# Shaping a minibinder for FtsE

An asparagine sits among phenylalanines and leucines on the surface of FtsE, a bacterial ATP-binding protein involved in cell division. A four-helix minibinder is modelled against this patch. None of the binders here has been made or assayed, so all structures and binding effects are predictions.

The target sequence: MTDEAILRTEDLRMVYHVGTVVSIVGPSGCGKSTLLHLLGGLARPTYGRIFVDGVEISAAGDADRTRIRRERIGFVFQRFNLLPTLTVKGNLEIACQIQGNGRPSRDRVSEVLDRVGLPHKAVMKPLDLSAGEQQRIAIARALINAPAIVLADEPTGNLDSVNSTMILNLFRDLNQRTGQTIMMITHNHEAAAVGHRIIEMRDGRVVSHGIVPHLVTGAGT

The starting binder: MILADIIKELRKEFSDEDSSQISEEKKKQVIFVLYQMVFLAMFYGSEEFAEELMRKVKELEKALEEGKVKKVLEILDQILEEIDEEEEDEE

Predicted starting complex, target first:
């Protein structure tokens, strides 16, 4: 096993336990967004094998990667990427429409908004909401199709410290209450500490991996 | 369908106005919405759809910067065709 060339991916093998939070931490430009894109099926690795929810995505063709993203992967981004002309409900529905999954059920929208702490806000527009609330809607969008894994790219990077803490607590609550598997990349070591496992990256390489005790394993407390 | 509705609303912003009066604020709003659509297509749509949408949005951005409203309308119509084709393929 070697973790020296993450972008080559030949020796990259990571096992995600269902229902865990994994944090990928490192300085800007170290390759963590590239790794997230590979794990999300947005890019094909040069070497190595990647499995998402038991399905090999690394050898899949374009159509199969698109189907896997549609069915199994939710994305959360640093920039909320909400359409300001749509309501909250519209922003959740557009993810399903782009995926070809039709319209989510009447109860599904309400359920997901409740999970992110925004009940009764389906008819509001993003500009009427705080930055923290907009990120909660982006998380709701990632959850709408009941993904096997949520991939979060710097999800607190545009938030102040109070809202950052609230979003990180939301990720922990989602994982604890529903078993949602989450992988988050961040350059912030405090944010990374919400994970059960921390993967450290530097200069395009994984420099540590596996289960590492850290300050925010409070799921047992 | 939601994507097509958004494009149709953007198209109305240009078809009812004198092309010489496009404000910089309207240009920024249109470009912002279009890039949000590209971003969503990259992560939720087919690779072919996302790539084509990105290319059209970049062409539209250039046409807006040059004040070529007729070209902007033409590109918006092309984007609508891409959206209709993607929806047909997904059925």
């Amino acid at each position: 096993m070697t973790d020296e060339a993450i972008l080559r991916t030949e020796d990259l093998r990571m096992v995600y336990h269902v229902g865990t939070v994994v944090s990928i931490v490192g300085p800007s430009g170290c390759g963590k967004s590239t790794l997230l894109h590979l794990l999300g099926g947005l890019a094909r690795p040069t070497y190595g094998r990647i499995f998402v929810d038991g399905v090999e995505i690394s050898a899949a063709g374009d159509a199969d990667r698109t189907r896997i993203r549609r069915e199994r992967i939710g994305f959360v981004f640093q920039r909320f990427n909400l359409l300001p002309t749509l309501t909250v409900k519209g922003n959740l529905e557009i993810a399903c429409q782009i995926q070809g999954n039709g319209r989510p059920s009447r109860d599904r929208v309400s359920e997901v908004l409740d999970r992110v702490g925004l009940p009764h806000k389906a008819v509001m527009k993003p500009l009427d909401l705080s930055a923290g609330e907009q990120q909660r809607i982006a998380i709701a969008r990632a959850l709408i199709n009941a993904p096997a894994i949520v991939l979060a790219d710097e999800p607190t990077g545009n938030l102040d410290s109070v809202n950052s803490t609230m979003i990180l607590n939301l990720f922990r609550d989602l994982n604890q209450r529903t078993g949602q598997t989450i992988m988050m990349i961040t350059h912030n070591h405090e944010a990374a500490a919400v994970g059960h496992r921390i993967i450290e990256m530097r200069d395009g390489r994984v420099v540590s991996h596996g289960i590492v005790p850290h300050l925010v394993t409070g799921a047992g407390t | 369908m939601i994507l097509a509705d958004i494009i149709k609303e953007l198209r109305k912003e240009f078809s009812d106005e004198d092309s010489s009066q496009i404000s910089e604020e309207k240009k920024k709003q249109v470009i912002f919405v279009l890039y949000q659509m590209v971003f969503l297509a990259m992560f939720y749509g087919s690779e072919e759809f996302a790539e084509e949408l990105m290319r059209k949005v970049k062409e539209l951005e250039k046409a807006l910067e040059e004040g070529k409203v007729k070209k902007v309308l033409e590109i918006l119509d092309q984007i609508l065709e891409e959206i209709d084709e993607e929806e047909e393929d997904e059925e």

In each round, a script mutates the best binder so far, called the reference.

1. What do Q36M and M37A do in the binder's second helix? Q36 hydrogen-bonds to target N81 and touches target L83, which M37 only grazes. Predicted affinity falls sharply, and the starting design remains the reference. The variant has no reliable bound pose, so contacts cannot explain the drop or divide the blame.

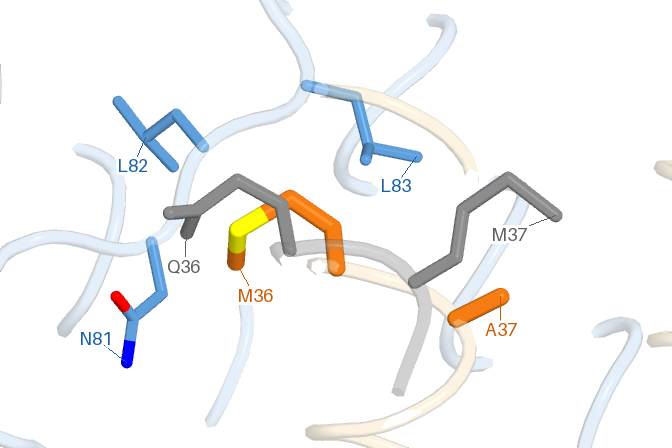
Q36M and M37A near target N81, L82 and L83, with old side chains gray, new ones orange and target residues blue. Only one of the repeated predictions is pictured each time, with dashes for its possible hydrogen bonds; the discussion ignores those that don't recur across predictions.

2. How does the binder take F39I and E47D? F39 lies against target F77 and N81, while E47, in helix 3, forms a salt bridge with target R65 near the like-charged D62. Predicted affinity holds level, and neither mutation is kept. I39 loses target F77, while D47 pairs with both R65 and R69 of FtsE, so the effects may cancel.

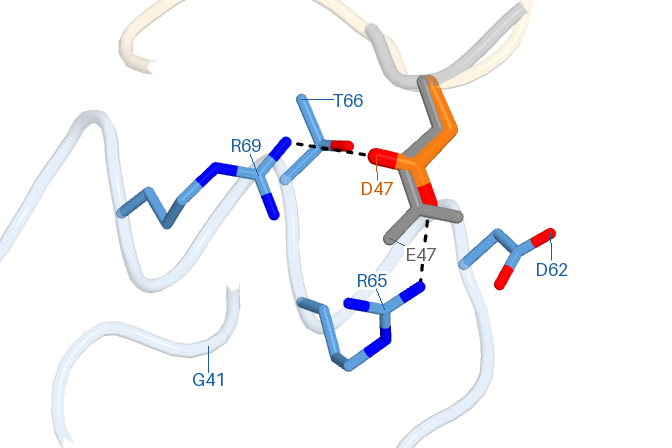
E47D beside target D62, R65 and R69.

3. What comes of I6W and F43L? I6, in helix 1, rests on target L86, and F43, in helix 2, on target L42, F75 and F77. Predicted affinity is about the same, so the reference stands. The large W6 only brushes target T85. L43 keeps the hydrophobic contacts and adds a backbone hydrogen bond to target R69, suggesting that this position needs no aromatic ring.

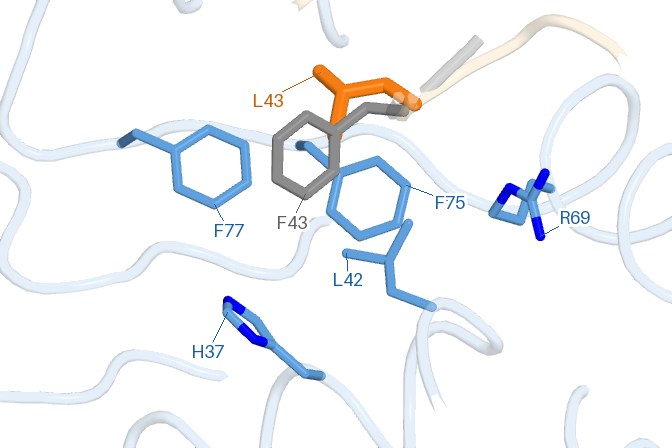
F43L among target L42, R69, F75 and F77.

4. What about L3V, S46N and E47N? L3 contacts target I94 and I98, the loop residue S46 skims target T66, and E47 pairs with target R65. Predicted affinity falls steeply, and all three are dropped. No dependable pose emerges. A shorter hydrophobic side chain or a lost charge could contribute, but neither is tried alone.

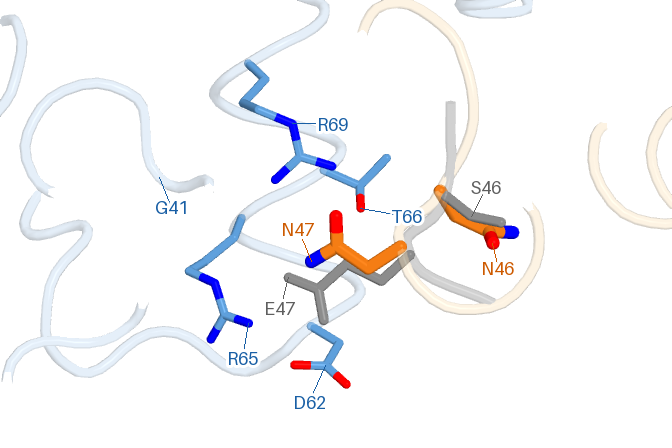
E47N and S46N laid onto the earlier design's pose, near target D62, R65 and T66.

5. Where do Y44K, S46R and E87I lead? Y44, at the end of helix 2, meets target A95, I98 and Q99. S46 is at the fringe of the interface, and E87, in helix 4, has no lasting contact. The result is a large fall in predicted affinity, leaving the reference unchanged. Lysine may suit this partly hydrophobic spot poorly, though without a trustworthy pose that is conjecture.

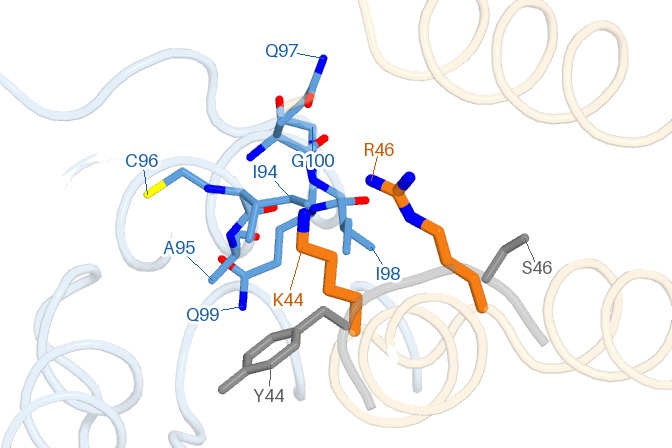
Y44K and S46R laid onto the earlier design's pose, with target A95, I98 and Q99.

6. What happens with I2L and E90R, at opposite ends of the binder? I2 touches target L86, E93, I94 and Q97, while E90 forms a salt bridge with target R70 and touches G100. Predicted affinity rises, and this becomes the reference. L2 trades target L86 for G90 and keeps a backbone hydrogen bond to Q97. Binder R90 hydrogen-bonds to the backbone of target I98, which may make up for the lost salt bridge, but either mutation could supply the gain.

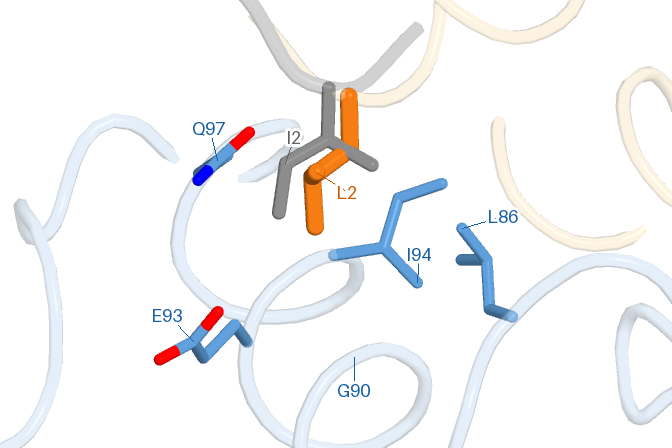
I2L beside target L86, G90, E93, I94 and Q97.

7. How do I6V, M37L and F43L fare together? I6 contacts target L86, M37 hardly reaches target L83, and F43 sits against target L42, F75 and F77. Predicted affinity rises, and all three carry forward. V6 and L43 keep the same partners, while L37 settles against target L83 and binder E87 gains a hydrogen bond to target Q97. A closer hydrophobic fit at position 37 is a plausible contributor, though it is not isolated.

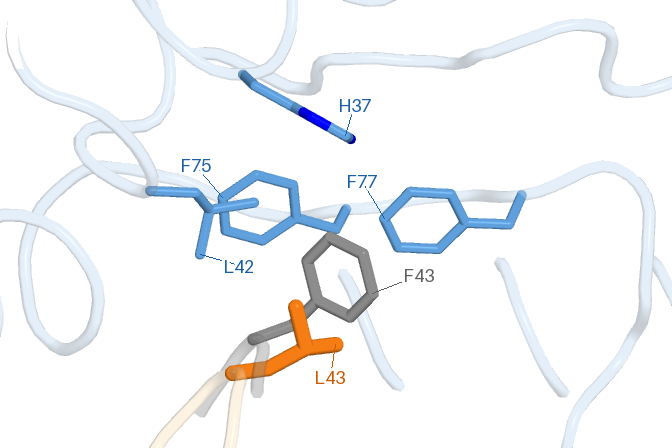
F43L with target H37, L42, F75 and F77.

8. What follows from L43M, Y44T and E87L? L43 and Y44 make backbone hydrogen bonds to target R69 and R70, respectively. Y44 also touches target F75 and Q99, and E87 bonds to target Q97. Predicted affinity falls, so the variant is set aside. Those hydrogen bonds disappear, and T44 keeps only target Q99. Threonine may be too short to span the surface that tyrosine covers.

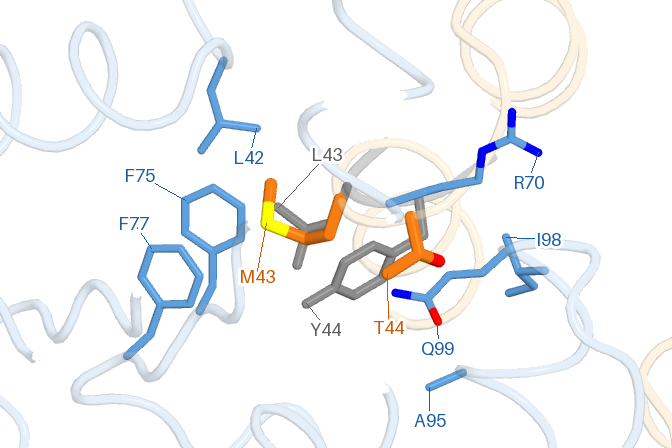
Y44T and L43M near target L42, R70, F75, F77 and Q99.

9. What does L3P do alone? L3, at the start of helix 1, now touches target I94 and makes a backbone hydrogen bond to Q97. Predicted affinity barely moves, and leucine stays. P3 loses that bond but nestles against target I94, Q97 and I98. Proline is often tolerated in a helix's first turn, which may apply here.

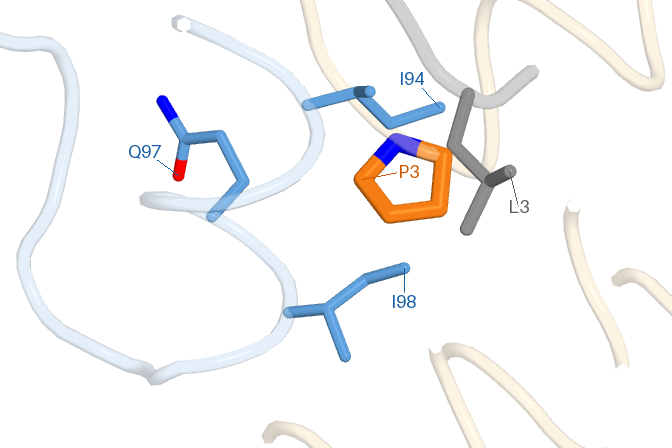
L3P beside target I94, Q97 and I98.

10. Do Q29L and V33T make a difference in helix 2? Q29 has no consistent partner, and V33 leans on target P84. Predicted affinity rises, giving a new reference. L29 reaches target P84 and T85, while T33 shifts to target L83. Farther off, binder E86 gains a salt bridge with target R70. Fuller coverage of the target loop may help, although the mutations' shares are unknown.

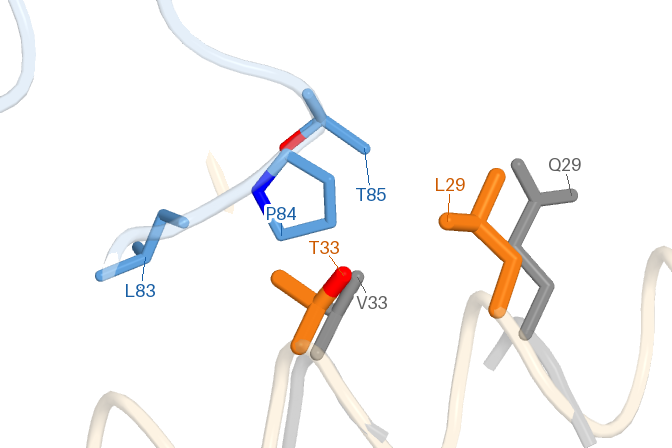
V33T and Q29L along target L83, P84 and T85.

11. What is the effect of L2E, L43Y and R90E? L2 lies on target G90, E93 and I94, L43 occupies the patch around target F75, and R90 bonds to the backbone of target Q97 and I98. Predicted affinity falls, and the reference stays. Y43 adds a hydrogen bond to target H37, but both new glutamates make only glancing contact. The losses at the binder's ends may outweigh anything the tyrosine offers.

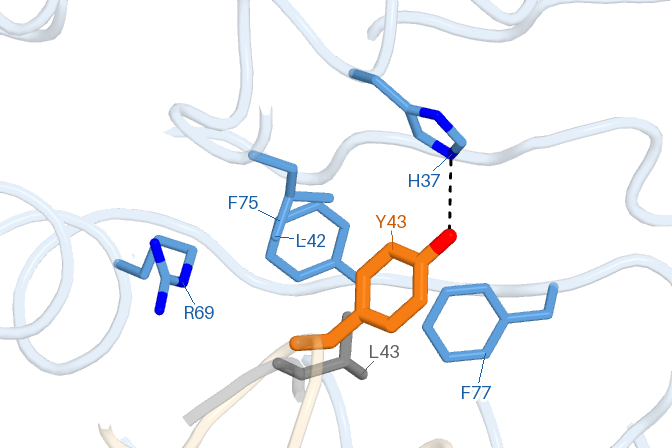
L43Y among target H37, L42, R69, F75 and F77.

12. What does Q36L do by itself? Q36 hydrogen-bonds to target N81 and lies along L82 and L83 in the same loop. Predicted affinity falls a long way, and the mutation is discarded. L36 still touches target N81 and L83 but loses the hydrogen bond, and binder T33, Y44 and E86 lose contacts too. A bulky nonpolar group may sit badly against the polar asparagine, which would also fit the methionine of round 1.

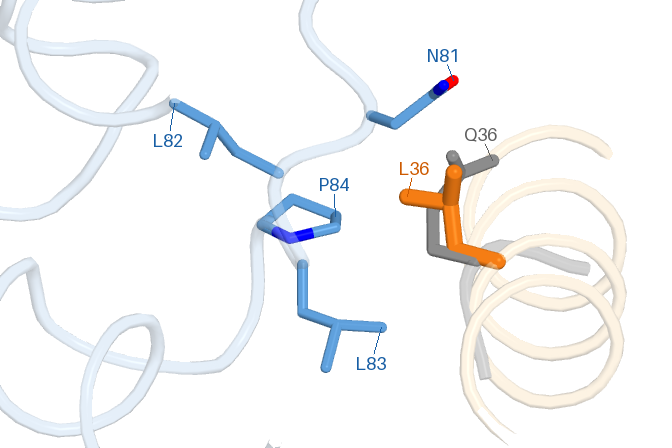
Q36L next to target N81, L82, L83 and P84.

13. And what does Q36G do by itself? It removes the side chain that bonds to target N81 and contacts L82 and L83. Predicted affinity rises, and glycine enters the reference. G36 scarcely meets FtsE, but binder T33 gains a hydrogen bond to target T85, F39 reaches target R141, and M1 reaches target L86. The glutamine's hydrogen bond therefore looks dispensable. Glycine may let neighboring residues settle closer without pressing a greasy group against the asparagine.

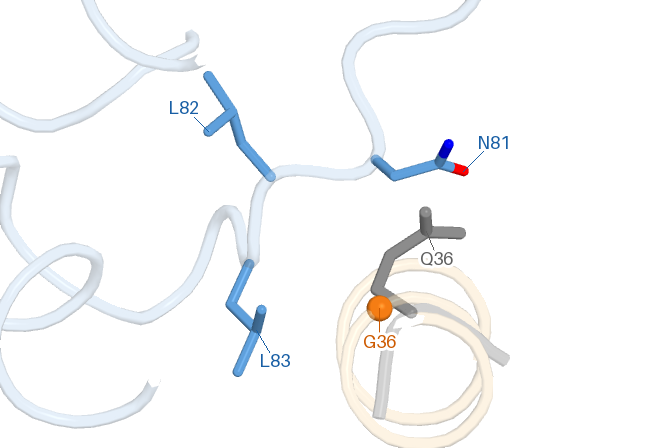
Q36G next to target N81, L82 and L83.

14. How do L2M, L10K and L43T play out? L2 makes a backbone hydrogen bond to target Q97, L10 grazes target T85, and L43 contacts target L42, F75 and F77. Predicted affinity falls, and none is retained. M2 adds contacts and K10 stays peripheral, but T43 loses target L42, while binder T33 and L37 lose target L83. Small, polar threonine may fill the hydrophobic patch poorly.

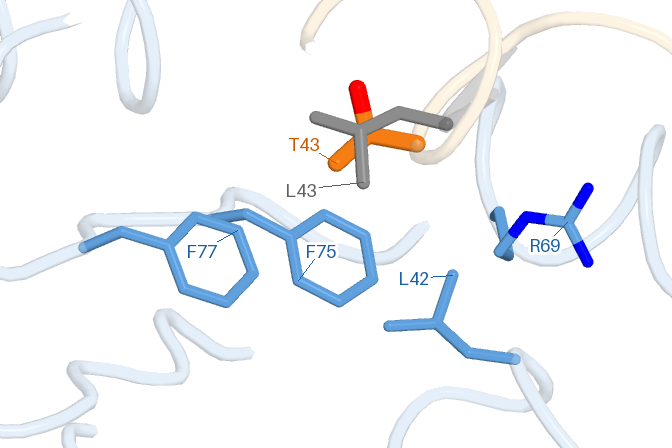
L43T with target L42, R69, F75 and F77.

15. What if L3P comes with L60I and Q78E? L3 rests on target I94 and I98, while L60 and Q78, in helices 3 and 4, make no sustained contact. Predicted affinity is essentially unchanged, as is the reference. P3 keeps leucine's partners and the other two still do not engage FtsE, which probably explains the flat result.

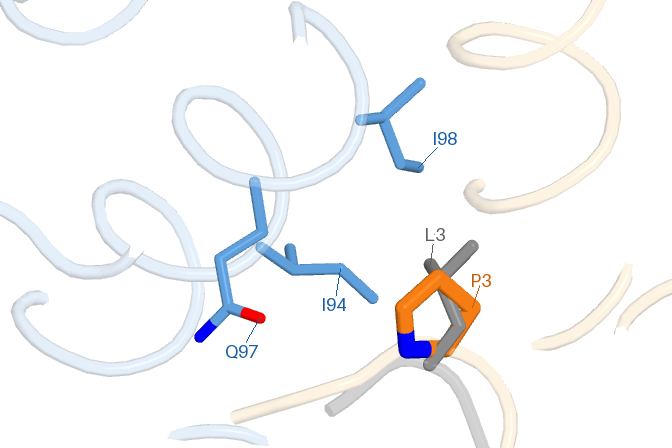
L3P near target I94, Q97 and I98.

16. What do F39L and E86F bring? F39 touches target F77, N81 and R141, while E86 has no steady partner in this reference. Predicted affinity stays about level, and the pair is not adopted. L39 gives up target R141, while F86 finds target I98. The new hydrophobic contact may offset the smaller side chain at position 39.

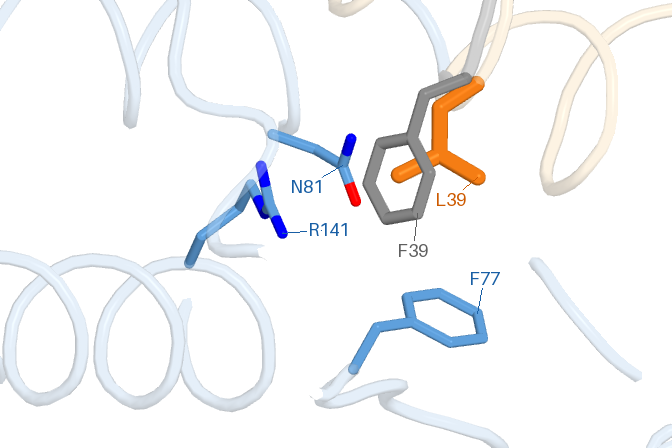
F39L beside target F77, N81 and R141.

17. How do L3P and F39L combine? L3 contacts target I94 and I98, and F39 spans target F77, N81 and R141. Predicted affinity falls, so the reference holds. P3 keeps its partners, but L39 retains only target F77, and binder L37 loses target L83. Small costs may add up here, or E86F may have compensated in round 16.

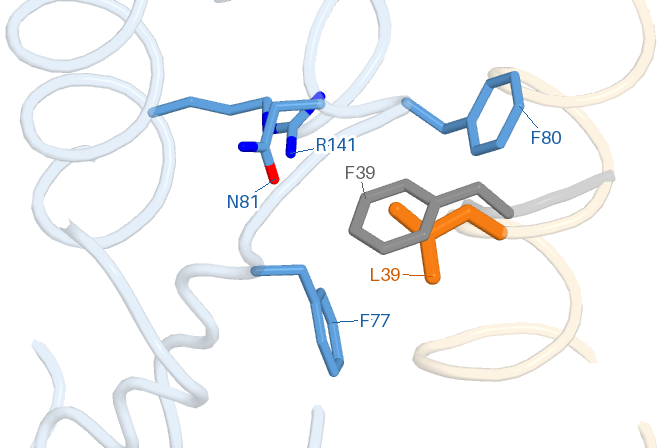
F39L with target F77, F80, N81 and R141.

18. What changes with L2F and A41L? L2 bonds through its backbone to target Q97, and A41, in helix 2, just reaches target I98. Predicted affinity shows little change, and neither is kept. F2 rests against target Q97 without the bond, and L41 meets target I98 more fully. Contacts lost by binder L37 and R90 may cancel any benefit.

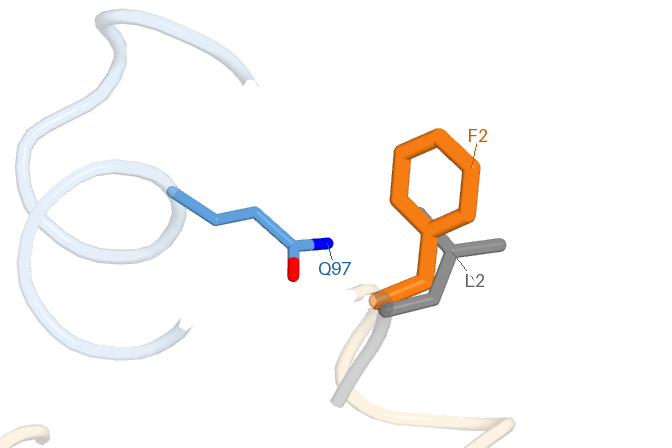
L2F beside target Q97.

The best design is the reference from round 13, carrying I2L, I6V, Q29L, V33T, Q36G, M37L, F43L and E90R. Its predicted affinity is far above that of the start, and its interface is modelled with confidence.

Its sequence: MLLADVIKELRKEFSDEDSSQISEEKKKLVIFTLYGLVFLAMLYGSEEFAEELMRKVKELEKALEEGKVKKVLEILDQILEEIDEEEEDRE

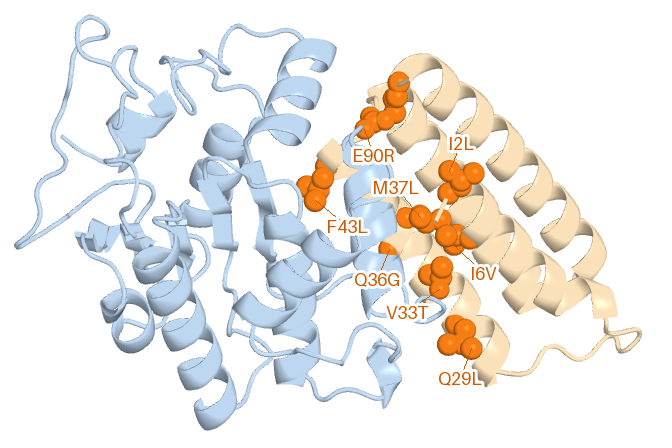
The final complex, with FtsE pale blue, the binder pale orange and side chains that differ from the start as orange spheres.

What does FtsE want from a binder? The predictions favor a mostly hydrophobic face on helix 2. That means leucine at 37 against target L83, phenylalanine at 39 across target F77, N81 and R141, and leucine at 40 against target I94, A95 and I98. Leucine or phenylalanine at 43 covers target L42, F75 and F77, and tyrosine at 44 stretches from target F75 to Q99.

Along the target loop from N81 to T85, they favor binder L29 and T33 together, with glycine at 36 ahead of glutamine. At the binder's ends, they favor hydrophobic residues at positions 1 to 3 and 6, near target L86, I94 and I98, and arginine at 90 to reach the backbone of target I98.

The clearest thing to avoid is a bulky nonpolar side chain at 36. Predicted affinity also falls in variants with threonine at 43, threonine or lysine at 44, glutamates at 2 and 90, proline at 3 paired with leucine at 39, or valine at 3 with asparagines at 46 and 47. Those warnings are less specific, because each comes from several mutations made together.